# Designing a minibinder against methylmalonyl-CoA epimerase

The target is methylmalonyl-CoA epimerase, an enzyme that interconverts the two epimers of methylmalonyl-CoA. Its site combines strands with neighbouring helices and loops, and offers both nonpolar and charged side chains.

Target sequence: MEIDHIGIAVRKLEPALAVYGAIGIRATMTEAVPSEGVRVAFLPVGESHIELLEPLAADGPIAKFLENRGEGLHHIALAVDDIQAAMTRARSGGLAVIDEVPRQGARGRKVAFVHPKSTGGVLLEFVQNAPR

The starting binder has 93 residues and three helices: DRVTQADIDGLRAQWDSTREKARETEMSDEDAAFIQSMIDRHGDRLEELRREFRRAESDEEQAELREGVDQLARQLSLLFKDIIWLGEESANQ

A model of the two together, with the target as the first chain:
Amino acid sequence: MEIDHIGIAVRKLEPALAVYGAIGIRATMTEAVPSEGVRVAFLPVGESHIELLEPLAADGPIAKFLENRGEGLHHIALAVDDIQAAMTRARSGGLAVIDEVPRQGARGRKVAFVHPKSTGGVLLEFVQNAPR
Amino acid sequence: DRVTQADIDGLRAQWDSTREKARETEMSDEDAAFIQSMIDRHGDRLEELRREFRRAESDEEQAELREGVDQLARQLSLLFKDIIWLGEESANQ
């Protein structure tokens, strides 16, 4: 199990990029995603990356997250070899796994989520890449 | 990699599941309306990708299609997470 990525909600990309730049972490790409009402910056950190999420509109879900919870951690995605086993282990540990079965993603990827109410406020995502 | 019918079917299943999650999640009328508008936009994009899937032949067209499919899948995954957070905020009020 490894960190696939960390999603962080920020009010503005530019100041946030300066913060990470001060410790030597630089974005490789910044992308506007108008259909989601967000702008995303991708910051590589070793084999993983940080995704900074800036709201494009005052009334979108990221804007509401910021209003209610402030800037900070939005979600952690964990790369797993066996998503069914990861979900079963999480349930056995008493965690609130949202779905009974994994959700489909692109290219045969599978994903599953653990509700933040069961993790001390962290939305966890399991990501399994497509089998060979 | 060339986009297959399974990729398109997977996007549809993902969209359906996200729509279902939105319906079962308690949130304000304002939030529900916003989420529904995003779901509708993703549905329109899905239909556009389905039409492109039927037409794409060249390597360039297939690469564009692959990028579009992967992007929509990521967007639906983010929307699902947003729905979770909006439901959590309503429960905390």

Every structure and binding outcome here is a computed prediction, with no measurement behind it. Each step alters the current lead, the best design so far, which is initially the starting binder.

## Step 1

Someone claims that D82G makes a better predicted binder. Do you agree?

You should disagree: it is predicted to bind far worse and is dropped. On binder helix 3, D82 rests against target P61 and hydrogen-bonds to target H74, although it lies near the like-charged target E36. With glycine, no reliable binding arrangement emerges. This particular design may depend on those contacts, or tolerate a flexible residue in the helix poorly.

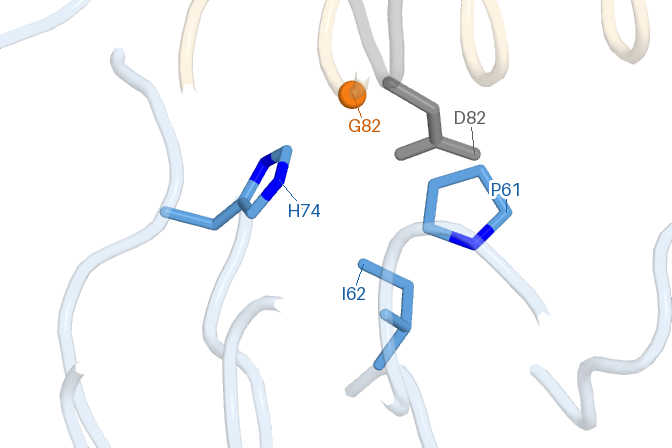
Binder D82G is shown near target P61, I62 and H74, with the old side chain gray, the new one orange and target residues blue. Each close-up shows one of several predicted models, with close polar atoms joined by dashes; the discussion ignores those that don't recur across predictions.

## Step 2

Does predicted binding get better or worse with F34N+I39V?

Most likely neither, so the lead stands. On binder helix 2, F34 lies across target D59, G60 and P61, whereas asparagine only grazes D59. Binder position 39 makes no lasting contact with either side chain. The aromatic ring appears dispensable here.

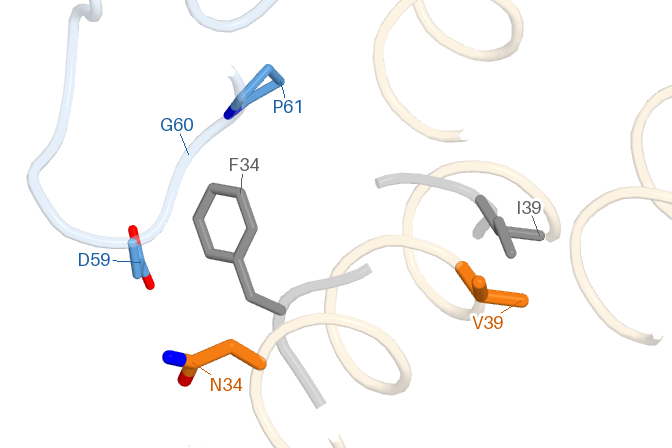
Binder F34N+I39V is shown with target D59, G60 and P61.

## Step 3

Could R66W+F80I boost the predicted affinity?

No, it likely stays level, and the pair is set aside. On binder helix 3, W66 keeps the contact with target R107 while removing a pairing of like charges. Binder I80 still meets target R103 and F113 but loses phenylalanine's contact with I98. The effects may be small or may cancel.

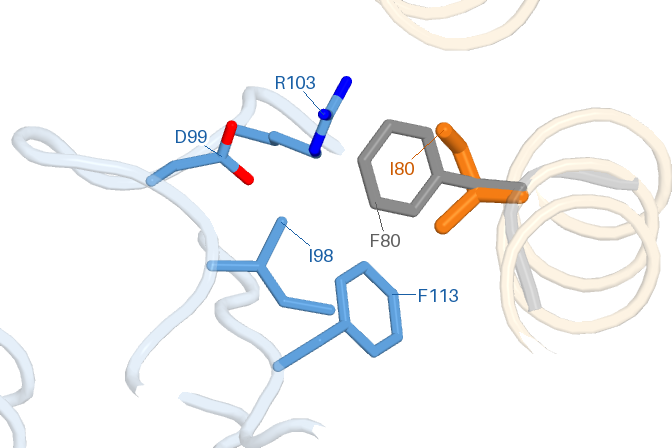
Binder F80I is shown with target I98, D99, R103 and F113.

## Step 4

What do you expect K21Q+F80I+E88V to do to complex formation?

The complex is predicted to be favoured, and this variant becomes the current lead. Position 21, on binder helix 1, only brushes target I98 before and after. Binder I80 again contacts target R103 and F113. On helix 3, binder E88 lies against target H115, whereas valine meets P116, a plausible partner for a nonpolar side chain. Binder D70 also gains a hydrogen bond to the backbone of target R107. No single substitution can take the credit.

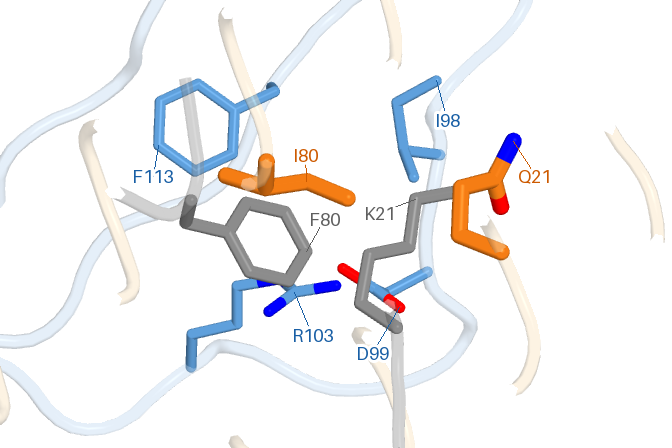
Binder F80I and K21Q are shown with target I98, D99, R103 and F113.

## Step 5

Would you agree that K81H+W85T improves on the current lead in predicted binding?

No, it is predicted to bind far worse and is discarded. On binder helix 3, K81 runs along target H74, H75, F113 and L123 and forms a salt bridge with E125. Binder W85 contacts target F65, R69, H74, P116 and L123, and hydrogen-bonds to the H74 backbone. The variant has no dependable placement. Histidine probably lacks lysine's reach and steady charge, and threonine lacks tryptophan's broad surface, but their effects cannot be separated.

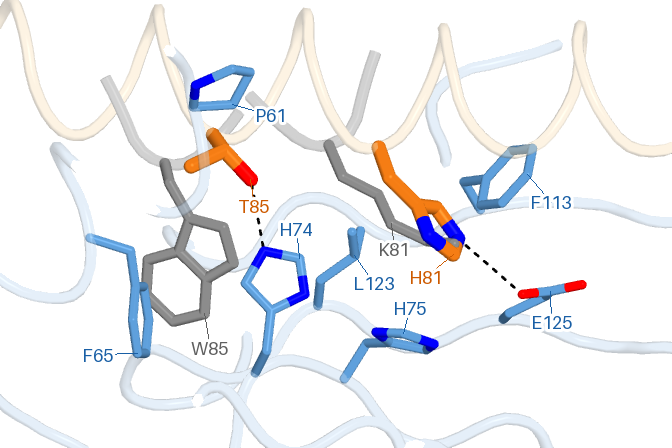
Binder K81H+W85T is shown with target F65, H74, H75, F113, L123 and E125.

## Step 6

Which way does modelled binding move with D70E+V88L+E89S?

It most likely gets far worse, so the lead stays. All three positions are on binder helix 3. E70 still touches target R107 but loses aspartate's backbone hydrogen bond and its contact with target A106. Binder L88 keeps the contact with target P116, and binder S89 replaces packing against target N68 with a hydrogen bond. The loss at position 70 may explain part of the decline.

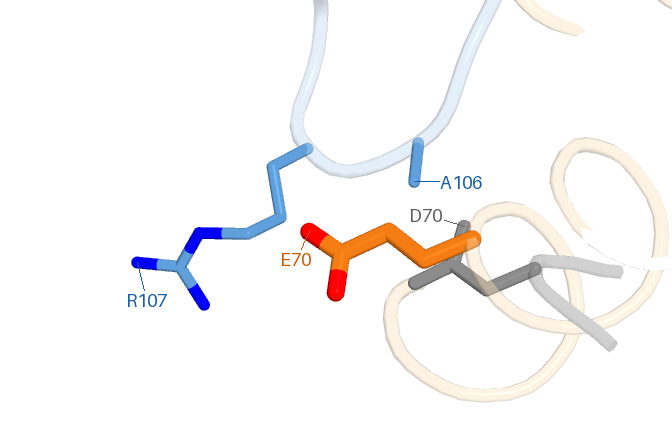
Binder D70E is shown with target A106 and R107.

## Step 7

Could D70E alone raise the predicted affinity?

No, it likely reduces binding and is not kept. Binder E70 forms a salt bridge with target R107, but gives up the hydrogen bond to that residue's backbone and the contact with target A106. Nearby contacts on binder helix 1 also rearrange. Since the charge is unchanged, the shorter aspartate seems to fit this spot better.

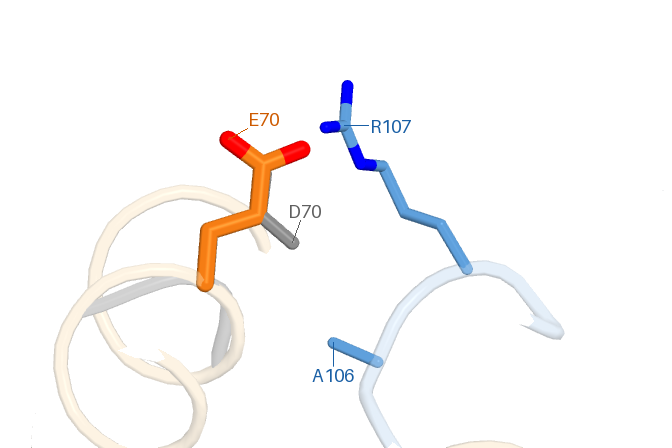
Binder D70E is shown with target A106 and R107, with the old binder laid onto the new pose.

## Step 8

How should D70F+D82Y affect complex formation?

The complex is predicted to be strongly disfavoured, and the lead is unchanged. Binder F70 touches target R107 but loses the backbone hydrogen bond and the A106 contact. Binder Y82 meets target P61, as aspartate does. Neither ring finds a new partner, which suggests that bulk is a poor exchange for a small acid at one or both positions.

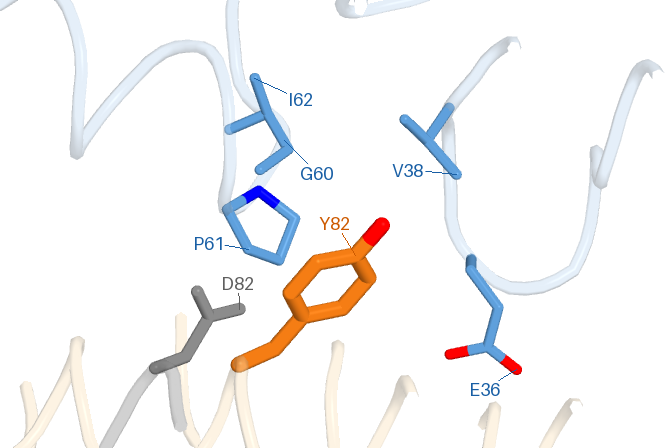
Binder D82Y is shown with target E36, V38, G60, P61 and I62.

## Step 9

D31Q+E89A is claimed to give tighter predicted binding. Do you agree?

You should disagree: the prediction is about equal, so the pair is left behind. On binder helix 2, D31 forms a salt bridge with target K64, which glutamine only skims. Binder A89 keeps the contact with target N68. New hydrogen bonds, from binder Q71 to target S35 and from binder D82 to the target I62 backbone, may offset the lost bridge.

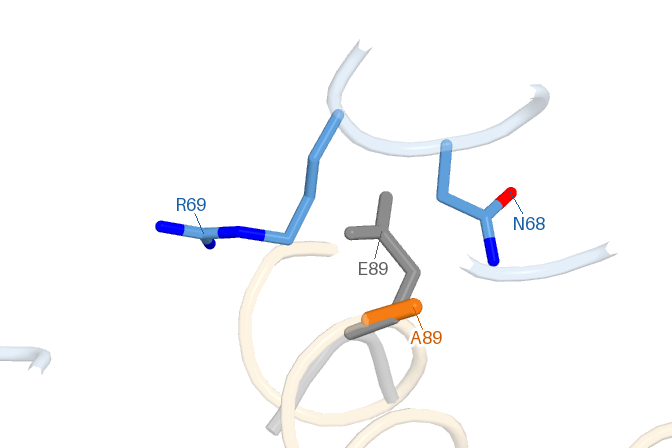
Binder E89A is shown with target N68 and R69.

## Step 10

Is binding expected to strengthen or weaken with E60A?

Most likely neither, and the lead stands. Position 60, on binder helix 3, has no persistent target contact as glutamate or alanine, so the interface presumably has little to gain or lose.

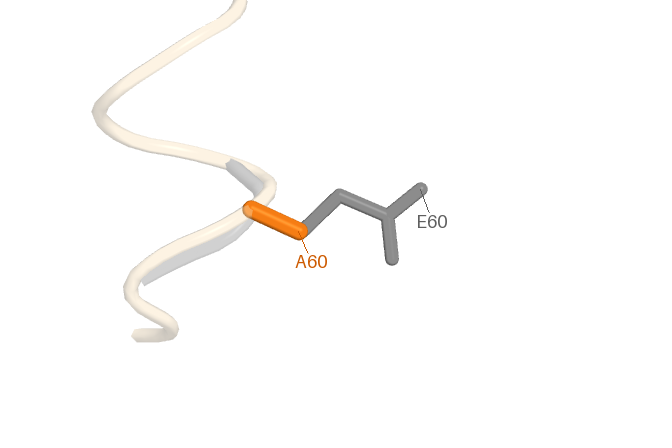
Binder E60A is shown with the old binder laid onto the new pose and no target residue close enough to draw.

## Step 11

Might Q71H+K81R+V88Y boost predicted binding?

No, it likely weakens binding and is rejected. On binder helix 3, Q71 grazes target S35, while histidine hydrogen-bonds to target E31. Binder R81 preserves lysine's partners, including the salt bridge with target E125. Binder Y88 extends from target P116 to H115, K117 and G121. These contacts do not explain the decline, and a wider footprint evidently need not help.

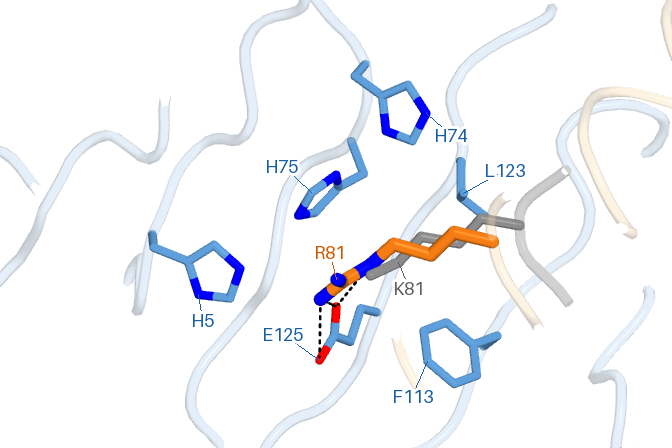
Binder K81R is shown with target H5, H74, H75, F113, L123 and E125.

## Step 12

What is your prediction for complex formation with Q21Y?

The complex is predicted to be favoured, and Q21Y joins the current lead. Binder Q21 scarcely reaches target I98, whereas tyrosine sits against it, plausibly covering exposed nonpolar surface. Binder I84 also regains a contact with target F113, and the backbone of binder D7 hydrogen-bonds to target Q104.

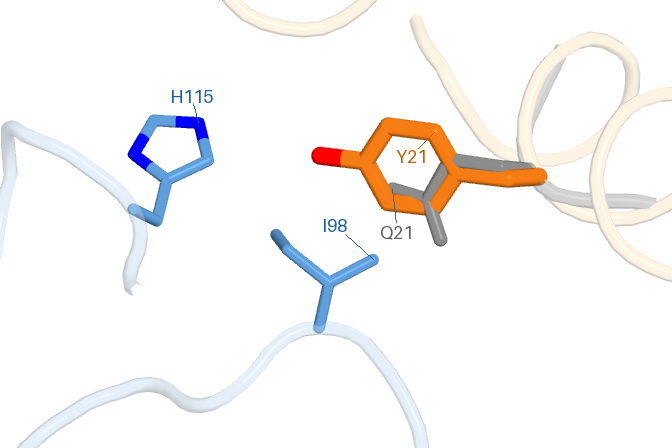
Binder Q21Y is shown with target I98 and H115.

## Step 13

Do you accept the claim that I84Y improves predicted binding?

You should not: it is predicted to bind far worse and is dropped. On binder helix 3, I84 nestles among target I98, F113, H115, P116 and L123. Tyrosine has the same neighbours, so the likely trouble is fitting a larger ring and a polar hydroxyl into this mostly nonpolar space.

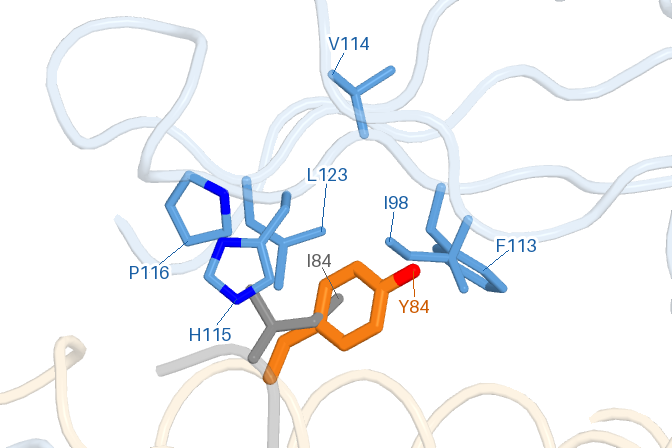
Binder I84Y is shown with target I98, F113, V114, H115, P116 and L123.

## Step 14

Does Y21Q+E89D make predicted binding better or worse?

Worse, most likely, so the lead keeps Y21 and E89. Binder Q21 still contacts target I98, though with a smaller side chain. Binder D89 hydrogen-bonds to target N68 but loses glutamate's packing and salt bridge with target R69. Either the missing ring or the shortened acid could be responsible.

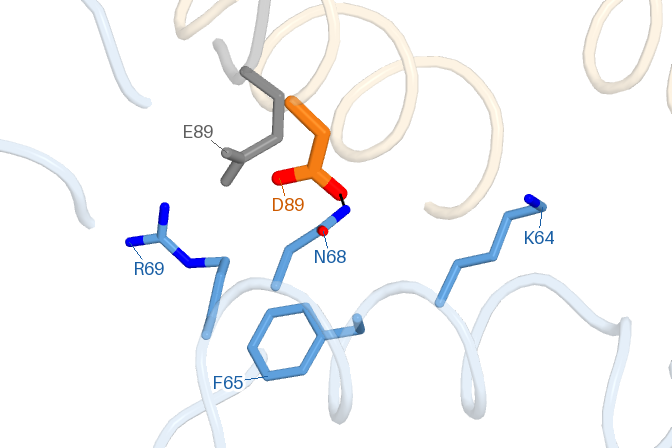
Binder E89D is shown with target K64, F65, N68 and R69.

## Step 15

Could R74K increase the modelled affinity?

No, it likely stays level, and arginine is retained. On binder helix 3, R74 contacts target A106 and forms a salt bridge with target E36. Lysine pairs with target E31 instead. With two acids within reach, either positive side chain seems able to find a partner.

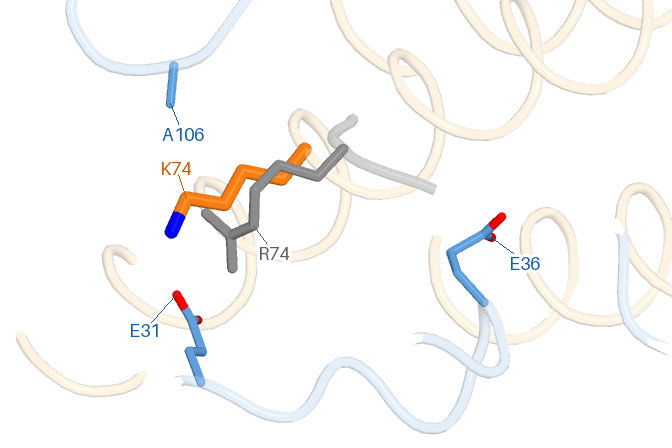
Binder R74K is shown with target E31, E36 and A106.

## Step 16

What effect on complex formation do you expect from R41A+D82G?

It is predicted to be essentially unaffected, so the lead stands. On binder helix 2, alanine removes R41's glancing contact with target D59. Binder G82 loses a hydrogen bond to the target I62 backbone and only brushes P61. Unlike in step 1, glycine is tolerated, so its cost apparently depends on the rest of the binder. The contacts do not settle why.

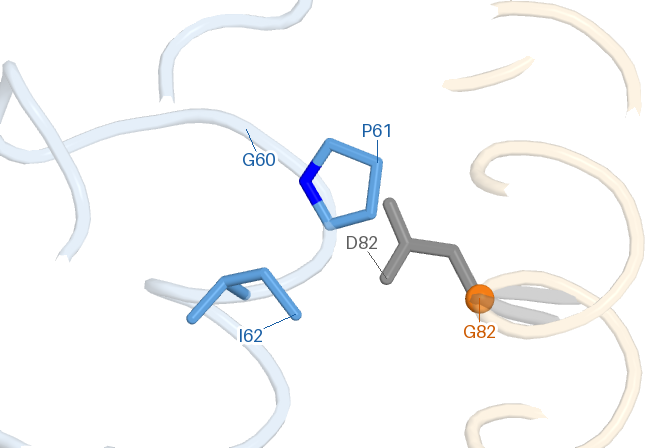
Binder D82G is shown with target G60, P61 and I62.

## Step 17

Someone claims that Y21Q+F34N is a better predicted binder than the current lead. Do you agree?

You should agree: it is predicted to bind better and becomes the current lead. Binder position 21 trades packing against target I98 for a hydrogen bond to target R103. Binder position 34 trades packing against target D59 and K64 for a hydrogen bond to the D59 backbone. The binder also shifts, bringing its D1 and D7 to target R107 and its L11 to target A106.

This variant differs from the lead of step 4 only by F34N, so asparagine appears to help in this background, perhaps through the new pose. Step 2 shows no such benefit in the starting background.

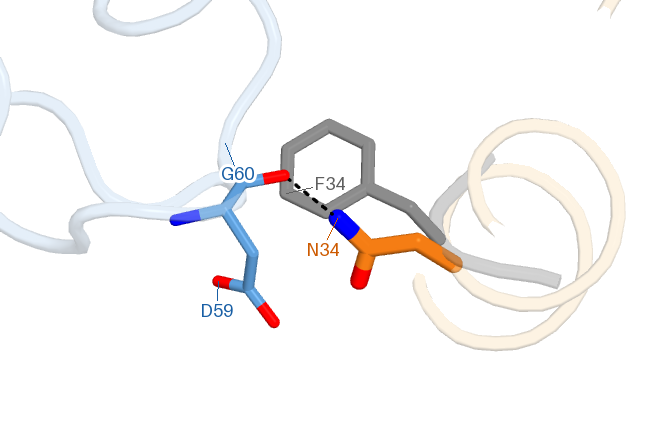
Binder F34N is shown with target D59 and G60, with the old binder laid onto the new pose.

## Step 18

Is predicted binding better or worse with D31E+L86F+E89D?

Worse, most likely, and the variant is not kept. Binder E31 touches target K64 without aspartate's salt bridge. On binder helix 3, F86 meets K64 just as leucine does, while D89 keeps the bridge to target R69 and adds a hydrogen bond to target N68. The pose shifts, and binder D1, D7 and L11 lose their contacts with target R107 and A106. That may explain the decline, but no one substitution can be blamed.

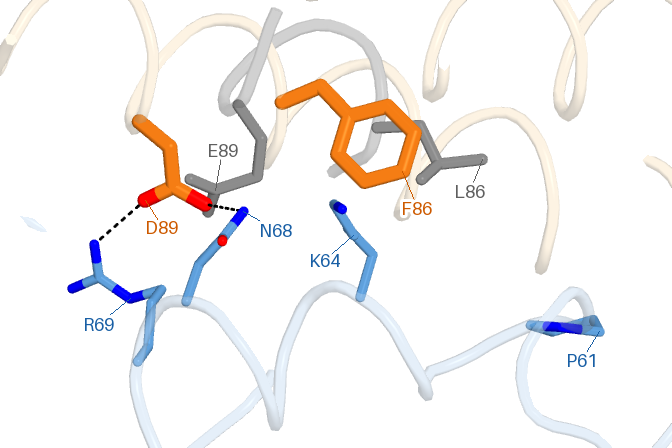
Binder E89D and L86F are shown with target P61, K64, N68 and R69.

## What this target wants

The best design overall comes from step 17 and carries K21Q+F34N+F80I+E88V. It is predicted to bind far better than the starting binder, with a confidently modelled interface.

Final sequence: DRVTQADIDGLRAQWDSTREQARETEMSDEDAANIQSMIDRHGDRLEELRREFRRAESDEEQAELREGVDQLARQLSLLIKDIIWLGVESANQ

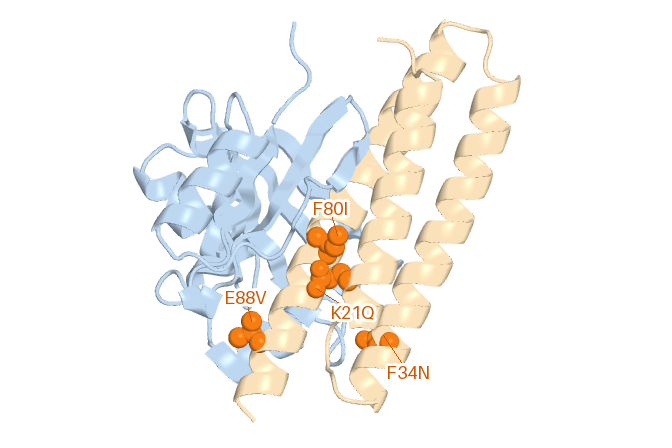
The whole final complex is shown with the target pale blue, the binder pale orange and the side chains that differ from the start as orange spheres.

The predictions favour an interface built on binder helix 3. Its core has a long positive side chain at 81 reaching target E125, a compact nonpolar one at 84 against target I98, F113 and L123, and tryptophan at 85 among target F65, H74 and P116. Binder I80 and V88 suit the edges of this patch, though neither is tested alone.

Around the core, the models favour aspartate at binder position 70 beside target R107, and accept arginine or lysine at 74 near target E31 and E36. In the final pose, binder Q21 and N34 supply hydrogen bonds to target R103 and the D59 backbone. Binder D31 and E89 pair with target K64 and R69, although the predictions tolerate replacing both in an earlier lead.

The predictions argue against tyrosine at binder position 84, glutamate at 70, aromatic rings at 70 and 82 together, and shrinking 81 and 85 together. Glycine at 82 is risky because its predicted cost depends on the surrounding design.